# Fitting a minibinder to a porphobilinogen deaminase C-terminal domain

A phenylalanine, the only aromatic residue at the site, sat among loops at one end of the surface to be bound. From there the site ran across exposed strands to a helical face mixing hydrophobic and charged side chains. The target was a porphobilinogen deaminase C-terminal domain-containing protein from a Verrucomicrobiota bacterium, possibly represented here by just one domain.

Target sequence: MRAIVGSANDHEMLLCLRAEREFLRLLQGDCNSPVAVLATIENGMMKLRAQVFDQPSVAPREARVEGTCDDGEGLAGELLRQINGEQE

The starting binder, 90 residues long: SKYAEIRKQLENANKFFFTSKDEKNIKYILMEISKGKWRLIIIKFKKDKKGEEYIESVEEIDVTIPSSLNNFEIWQKFKELEKEWEKKNQ

Co-folded model of the target and the binder:
Amino acid sequence: MRAIVGSANDHEMLLCLRAEREFLRLLQGDCNSPVAVLATIENGMMKLRAQVFDQPSVAPREARVEGTCDDGEGLAGELLRQINGEQE
Amino acid sequence: SKYAEIRKQLENANKFFFTSKDEKNIKYILMEISKGKWRLIIIKFKKDKKGEEYIESVEEIDVTIPSSLNNFEIWQKFKELEKEWEKKNQ
Repeated sequence: MRAIVGSANDHEMLLCLRAEREFLRLLQGDCNSPVAVLATIENGMMKLRAQVFDQPSVAPREARVEGTCDDGEGLAGELLRQINGEQE
Repeated sequence: SKYAEIRKQLENANKFFFTSKDEKNIKYILMEISKGKWRLIIIKFKKDKKGEEYIESVEEIDVTIPSSLNNFEIWQKFKELEKEWEKKNQ
């Protein structure tokens, strides 16, 4: 895609990508494990979810959070805290 | 847009994995399409004059990965695919 920029869909996709990258950045302090993370936006609400695989035969750690799409980086932090079992 | 279609596919995908090379402005996704059949997705970003990011390109490459591999083996294959792509495109 060359030179065409600035649609509403592109903006929401960039917000999703930024939240996902922030989660990966925060996780990177301990990450050689497989990870899946996905953000979606509906009606200005971002839903962010992840699975982190610690061992081949063990169910992944997983969580999901939601909030304003304008604070995806904050949601990424909250998601990591839930993945790690931190309640606050 | 093409990336919007990819994101809809990810919502329904059986398995997928993400990595990011922020220093190279590249995001990699490895997504299962069907048993043994995967797609490597490479998203390159750029910044405009004001420093705002935008998606420069999206590339998709079909890949066969043995269905006997566990998630850690698939992850290792994913890292190999990233390196192979970078060698050819750097």

The structures and binding effects below, however plausible, were predicted and never measured. Each mutant was made from the template, meaning the best design up to that point, and compared with it.

## 1. N to D at position 70

With N to D at position 70, the binder's predicted hold on the target stayed about the same. Both side chains only grazed target P56 from a binder loop. They are similar in size and shape, and the added charge seemed to matter little at this edge. The template was unchanged.

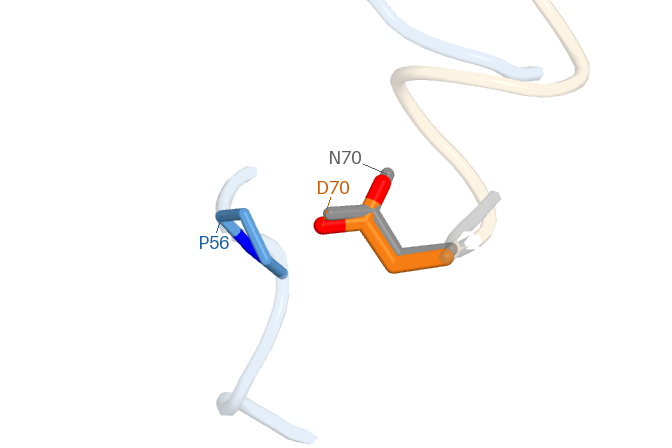
N to D at position 70 near target P56, with the old side chain gray, the new one orange and target residues blue. Here and below, any dashes link polar atoms that lie close in one sampled model; some don't hold up in repeat predictions, and the text doesn't count them.

## 2. R to E at position 7, F to N at position 17

R to E at position 7 and F to N at position 17 were together expected to lower affinity. In the binder's first helix, R7 had rested against target M13 and C16, formed a salt bridge with E20 and hydrogen-bonded to the A39 backbone. Glutamate merely brushed C16 and A39, and would tend to repel E20.

On the first strand, binder F17 had covered target P34 and F53, whereas asparagine made only glancing contacts elsewhere. The pose shifted, and either change could have been responsible. Neither was kept.

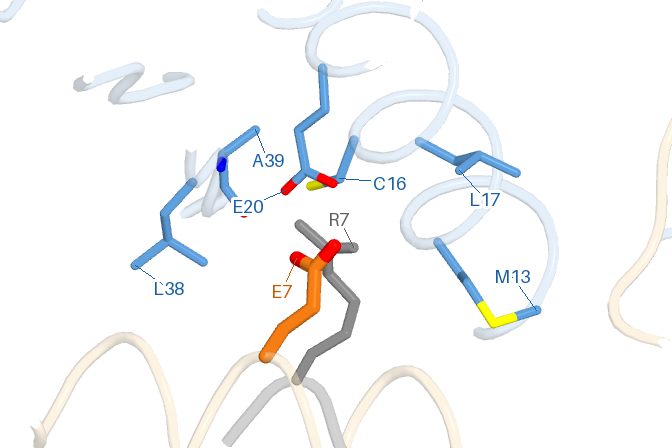
R to E at position 7, with target M13, C16, L17, E20, L38 and A39.

## 3. E to A at position 53, F to L at position 72

For E to A at position 53 with F to L at position 72, the prediction was reduced binding. Alanine removed the salt bridge from the binder's fourth strand to target R21, although binder D22 formed one instead. In the second helix, F72 had spread over target P34 and the loop from F53 to P56, while the smaller leucine reached only the prolines. Both losses were plausible causes, and the pair was dropped.

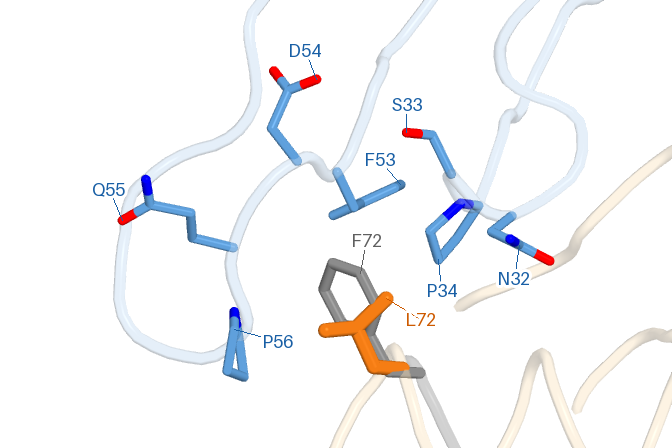
F to L at position 72, with target N32 to P34 and F53 to P56.

## 4. N to V at position 70

The call for N to V at position 70 was that predicted binding went down. Valine lost the faint touch on target P56, which hardly explained the result. Since aspartate had been tolerated, this binder loop may prefer a small polar residue to a branched hydrophobic one. N70 stayed.

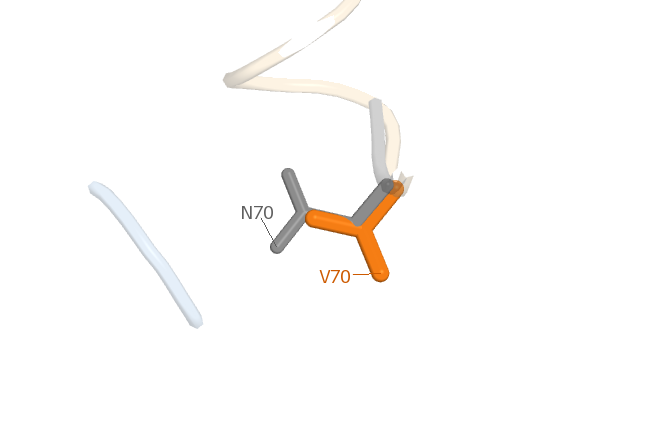
N to V at position 70, with the old binder overlaid on the new pose and no target residue near enough to draw.

## 5. F to M at position 72, W to Q at position 75

F to M at position 72 with W to Q at position 75 was strongly unfavorable for predicted binding. These rings had projected from the binder's second helix, F72 over target P34 and F53 to P56, and W75 over S33, P34 and V35. Without them, the binder could not be placed reliably, so no new contacts could be read. Flat rings fit well against proline, and flexible methionine and polar glutamine probably could not replace that surface, though their separate effects were unknown. Both rings were retained.

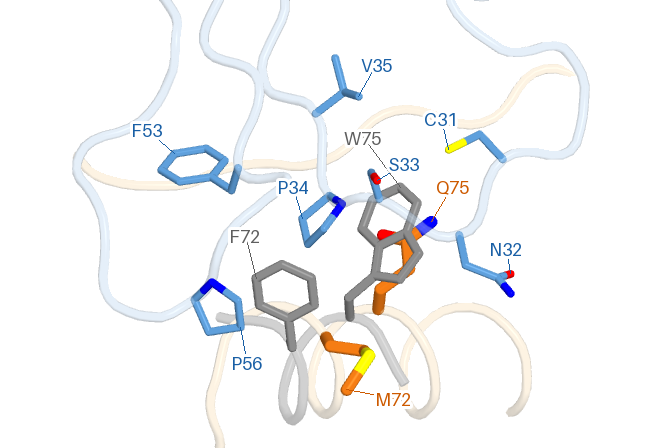
F to M at position 72 and W to Q at position 75, with target C31 to V35, F53 and P56.

## 6. E to Q at position 53

With E to Q at position 53, the modelled hold loosened. The binder's salt bridge to target R21 became a neutral hydrogen bond, and binder D22 again paired with that arginine without rescuing the result. Because glutamine preserves glutamate's shape, the charge itself appeared to matter, consistent with the earlier mutant containing alanine here. The template kept E53.

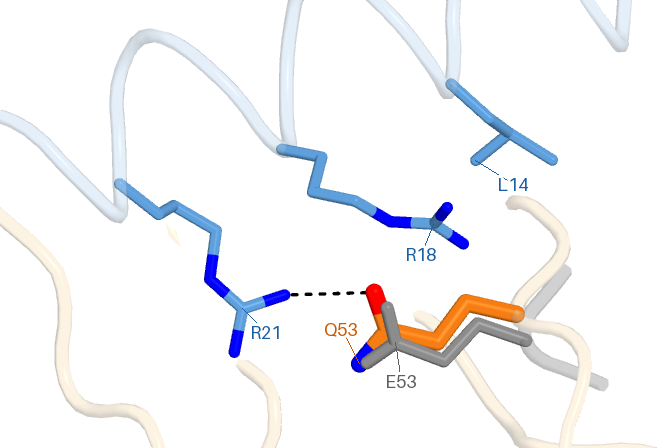
E to Q at position 53, with target L14, R18 and R21.

## 7. K to V at position 21

K to V at position 21 was expected to raise affinity. The lysine, on the binder's first strand, had no lasting contact, but valine settled against target R21 and L24. It may have helped by offering a hydrophobic surface and removing a positive charge near the arginine.

The strand's other contacts also rearranged: binder F16 left target A36 to L38, binder F17 gained A36, and binder F18 gained P34 and F53. This mutant became the template.

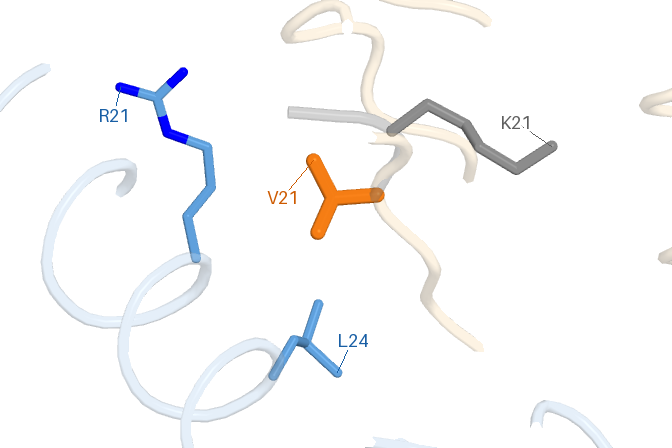
K to V at position 21, with target R21 and L24 and the old binder overlaid on the new pose.

## 8. K to R at position 79

For K to R at position 79, the forecast was weaker binding. Lysine in the binder's second helix had leaned on target C31, while arginine hydrogen-bonded to its backbone. First-strand contacts also partly reverted. The contacts gave no clear cause, though the bulkier tip may have suited the loop less well. K79 remained.

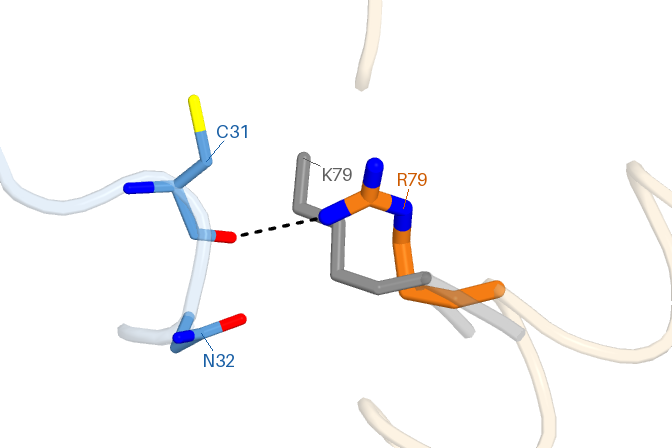
K to R at position 79, with target C31 and N32.

## 9. E to R at position 11, F to W at position 17

Predicted binding went down for E to R at position 11 combined with F to W at position 17. Arginine kept the first helix's contact with target T40 and added a salt bridge to E42. Tryptophan extended the first strand's contact from target A36 to V37, L38 and R49. The richer interface did not explain the decline, and neither change could be blamed alone. Both were discarded.

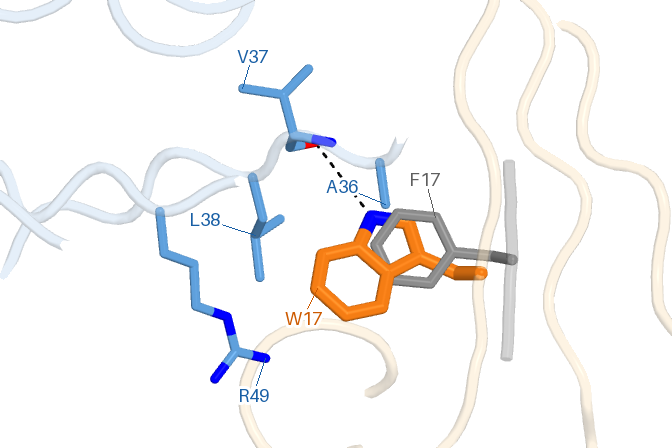
F to W at position 17, with target A36, V37, L38 and R49.

## 10. Q to E at position 9, F to L at position 18

Q to E at position 9 with F to L at position 18 was computed to favor binding. Position 9, in the binder's first helix, had no stable target contact before or after. On the first strand, leucine kept F18's contact with target P34 but gave up F53, and binder T19 gained a hydrogen bond to the target V35 backbone. A smaller side chain may have let the strand sit more snugly, although the glutamate could also have contributed. Both entered the template.

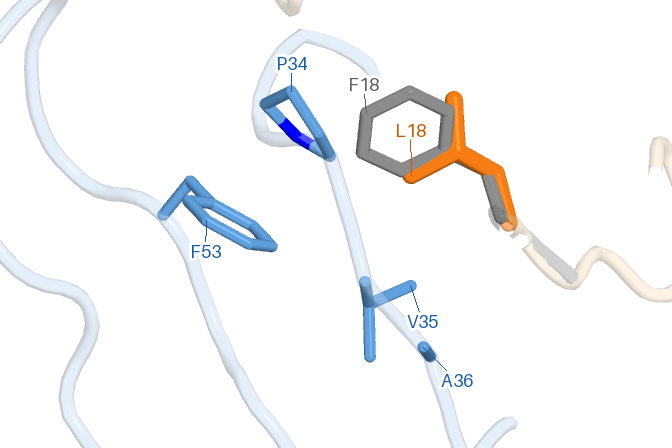
F to L at position 18, with target P34, V35, A36 and F53.

## 11. T to E at position 64

Given T to E at position 64, the binder's predicted grip slackened. Neither residue engaged the target from the fourth strand, yet the pose moved and the contacts of binder F16, F17 and L18 were reshuffled. Threonine favors strands, so the effect may have come through the binder's own structure. The change was dropped.

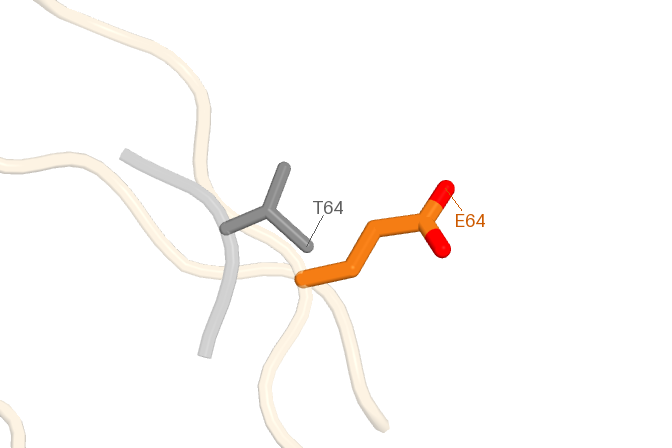
T to E at position 64, with no target residue near enough to draw.

## 12. L to N at position 10, F to Y at position 45

L to N at position 10 and F to Y at position 45 were together expected to lower affinity sharply. In the first helix, asparagine preserved leucine's contact with target L38 and its backbone hydrogen bond to R49. On the third strand, tyrosine traded F45's packing against target L14 and L17 for a hydrogen bond to R21. Binder T19 also lost its bond to target V35. Each change put a polar group beside target leucines, a plausible cost either way. Neither was kept.

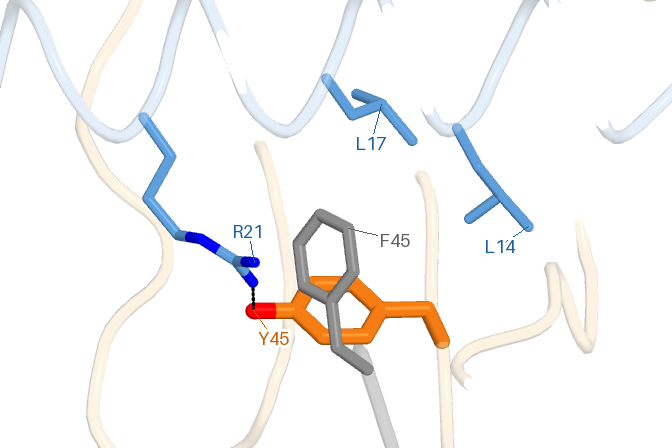
F to Y at position 45, with target L14, L17 and R21.

## 13. N to K at position 12

The prediction for N to K at position 12 was reduced binding. This first-helix position made no persistent target contact with either side chain. Binder F16, F17 and L18 exchanged partners as they had with glutamate at position 64, but nothing local explained the outcome. N12 stayed.

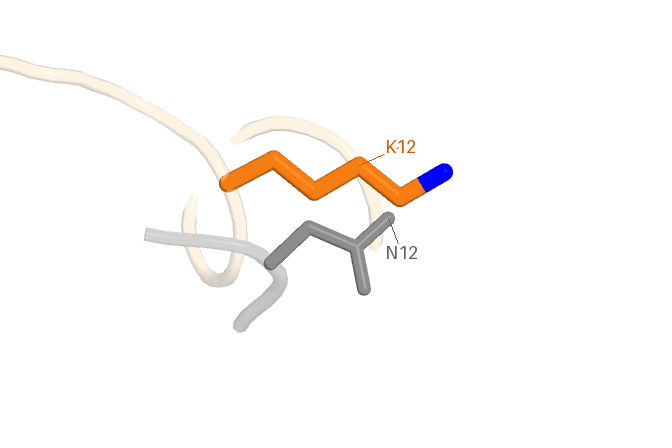
N to K at position 12, with no target residue near enough to draw.

## 14. K to L at position 27

The call for K to L at position 27 was that predicted binding went up. From the binder's second strand, lysine had lain against target L17 and E20 and formed a salt bridge with E20. Leucine touched target R21 instead. As at binder position 21, removing a positive charge near this arginine may have helped, here enough to outweigh a lost salt bridge.

The first strand rearranged as in mutants 11 and 13, so that pattern alone could not explain the gain. This mutant became the template.

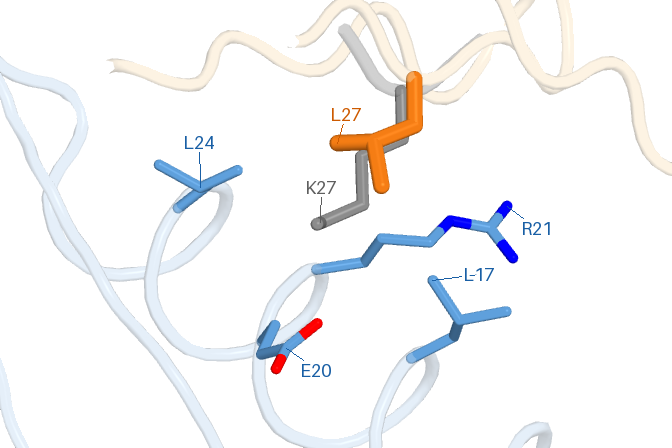
K to L at position 27, with target L17, E20, R21 and L24.

## 15. L to V at position 18

L to V at position 18 had essentially no effect on predicted binding. Valine kept the first strand's backbone hydrogen bond with target V35 and its contact with V37, but lost A36. Binder L27 also slipped off target R21. Backbone pairing may have mattered more here than side-chain reach. The template kept L18.

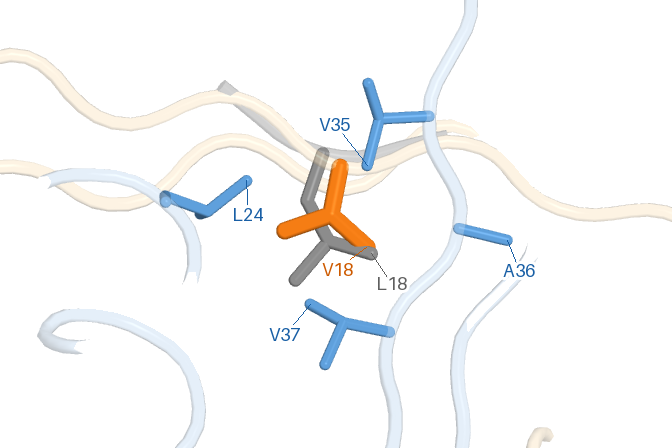
L to V at position 18, with target L24, V35, A36 and V37.

## 16. F to Y at position 16

With F to Y at position 16, the modelled hold was about unchanged. The first-strand ring stayed on target A36 but left V37, and binder K79 lost a hydrogen bond to the target C31 backbone. This position apparently had room for a hydroxyl without profiting from it. F16 remained.

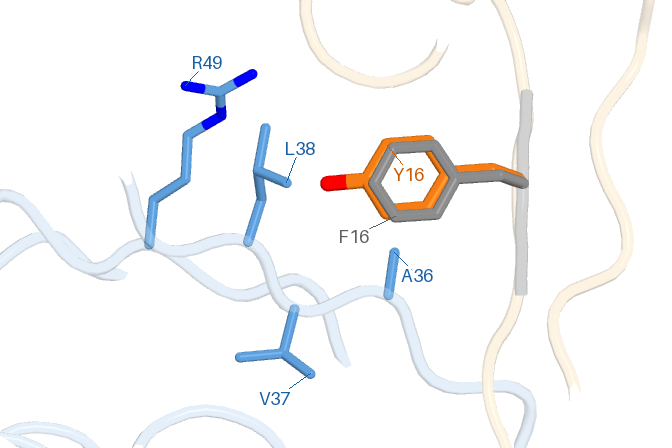
F to Y at position 16, with target A36, V37, L38 and R49.

## The final design

Mutant 14 was the best overall, with far better predicted binding than the start and a confidently modelled interface. It carried Q to E at position 9, F to L at position 18, K to V at position 21 and K to L at position 27.

Final sequence: SKYAEIRKELENANKFFLTSVDEKNILYILMEISKGKWRLIIIKFKKDKKGEEYIESVEEIDVTIPSSLNNFEIWQKFKELEKEWEKKNQ

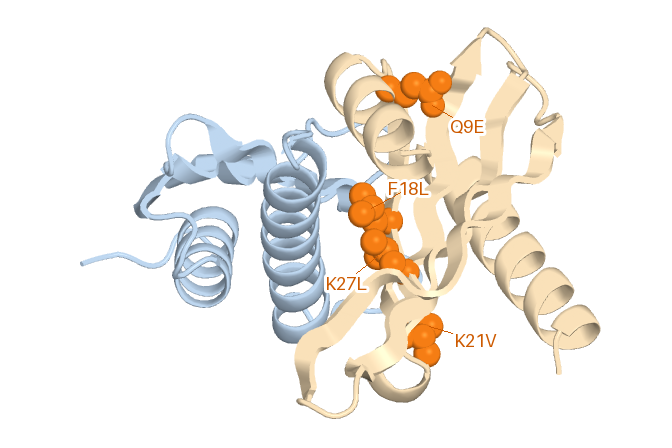
The final complex, with the target pale blue, the binder pale orange and side chains that differ from the start shown as orange spheres.

## What this target wants

The predictions favored large aromatics at binder positions 72 and 75, covering the loops around target P34 and F53. They also favored retaining binder F17 on that patch, F45 against target L17, L10 against L38, and R7 paired with E20. All were changed only in pairs, so their individual importance remained uncertain.

Around target R21, the preference was for a negative charge at binder position 53 and hydrophobic residues in place of lysine at 21 and 27. Binder V21 had no steady target contact in the final model, so its benefit may have been indirect. Along the target strand, binder position 18 paired with the V35 backbone and accepted leucine or valine, while position 16 accepted phenylalanine or tyrosine. At the loop edge, the predictions preferred lysine to arginine at binder position 79, and asparagine or aspartate to valine at 70.

The predictions argued against removing the second helix's rings, neutralizing binder E53 or adding polar groups against the target's leucines. Extra contacts did not guarantee better predicted binding, and changes away from the interface, as at binder positions 12 and 64, could still carry a cost.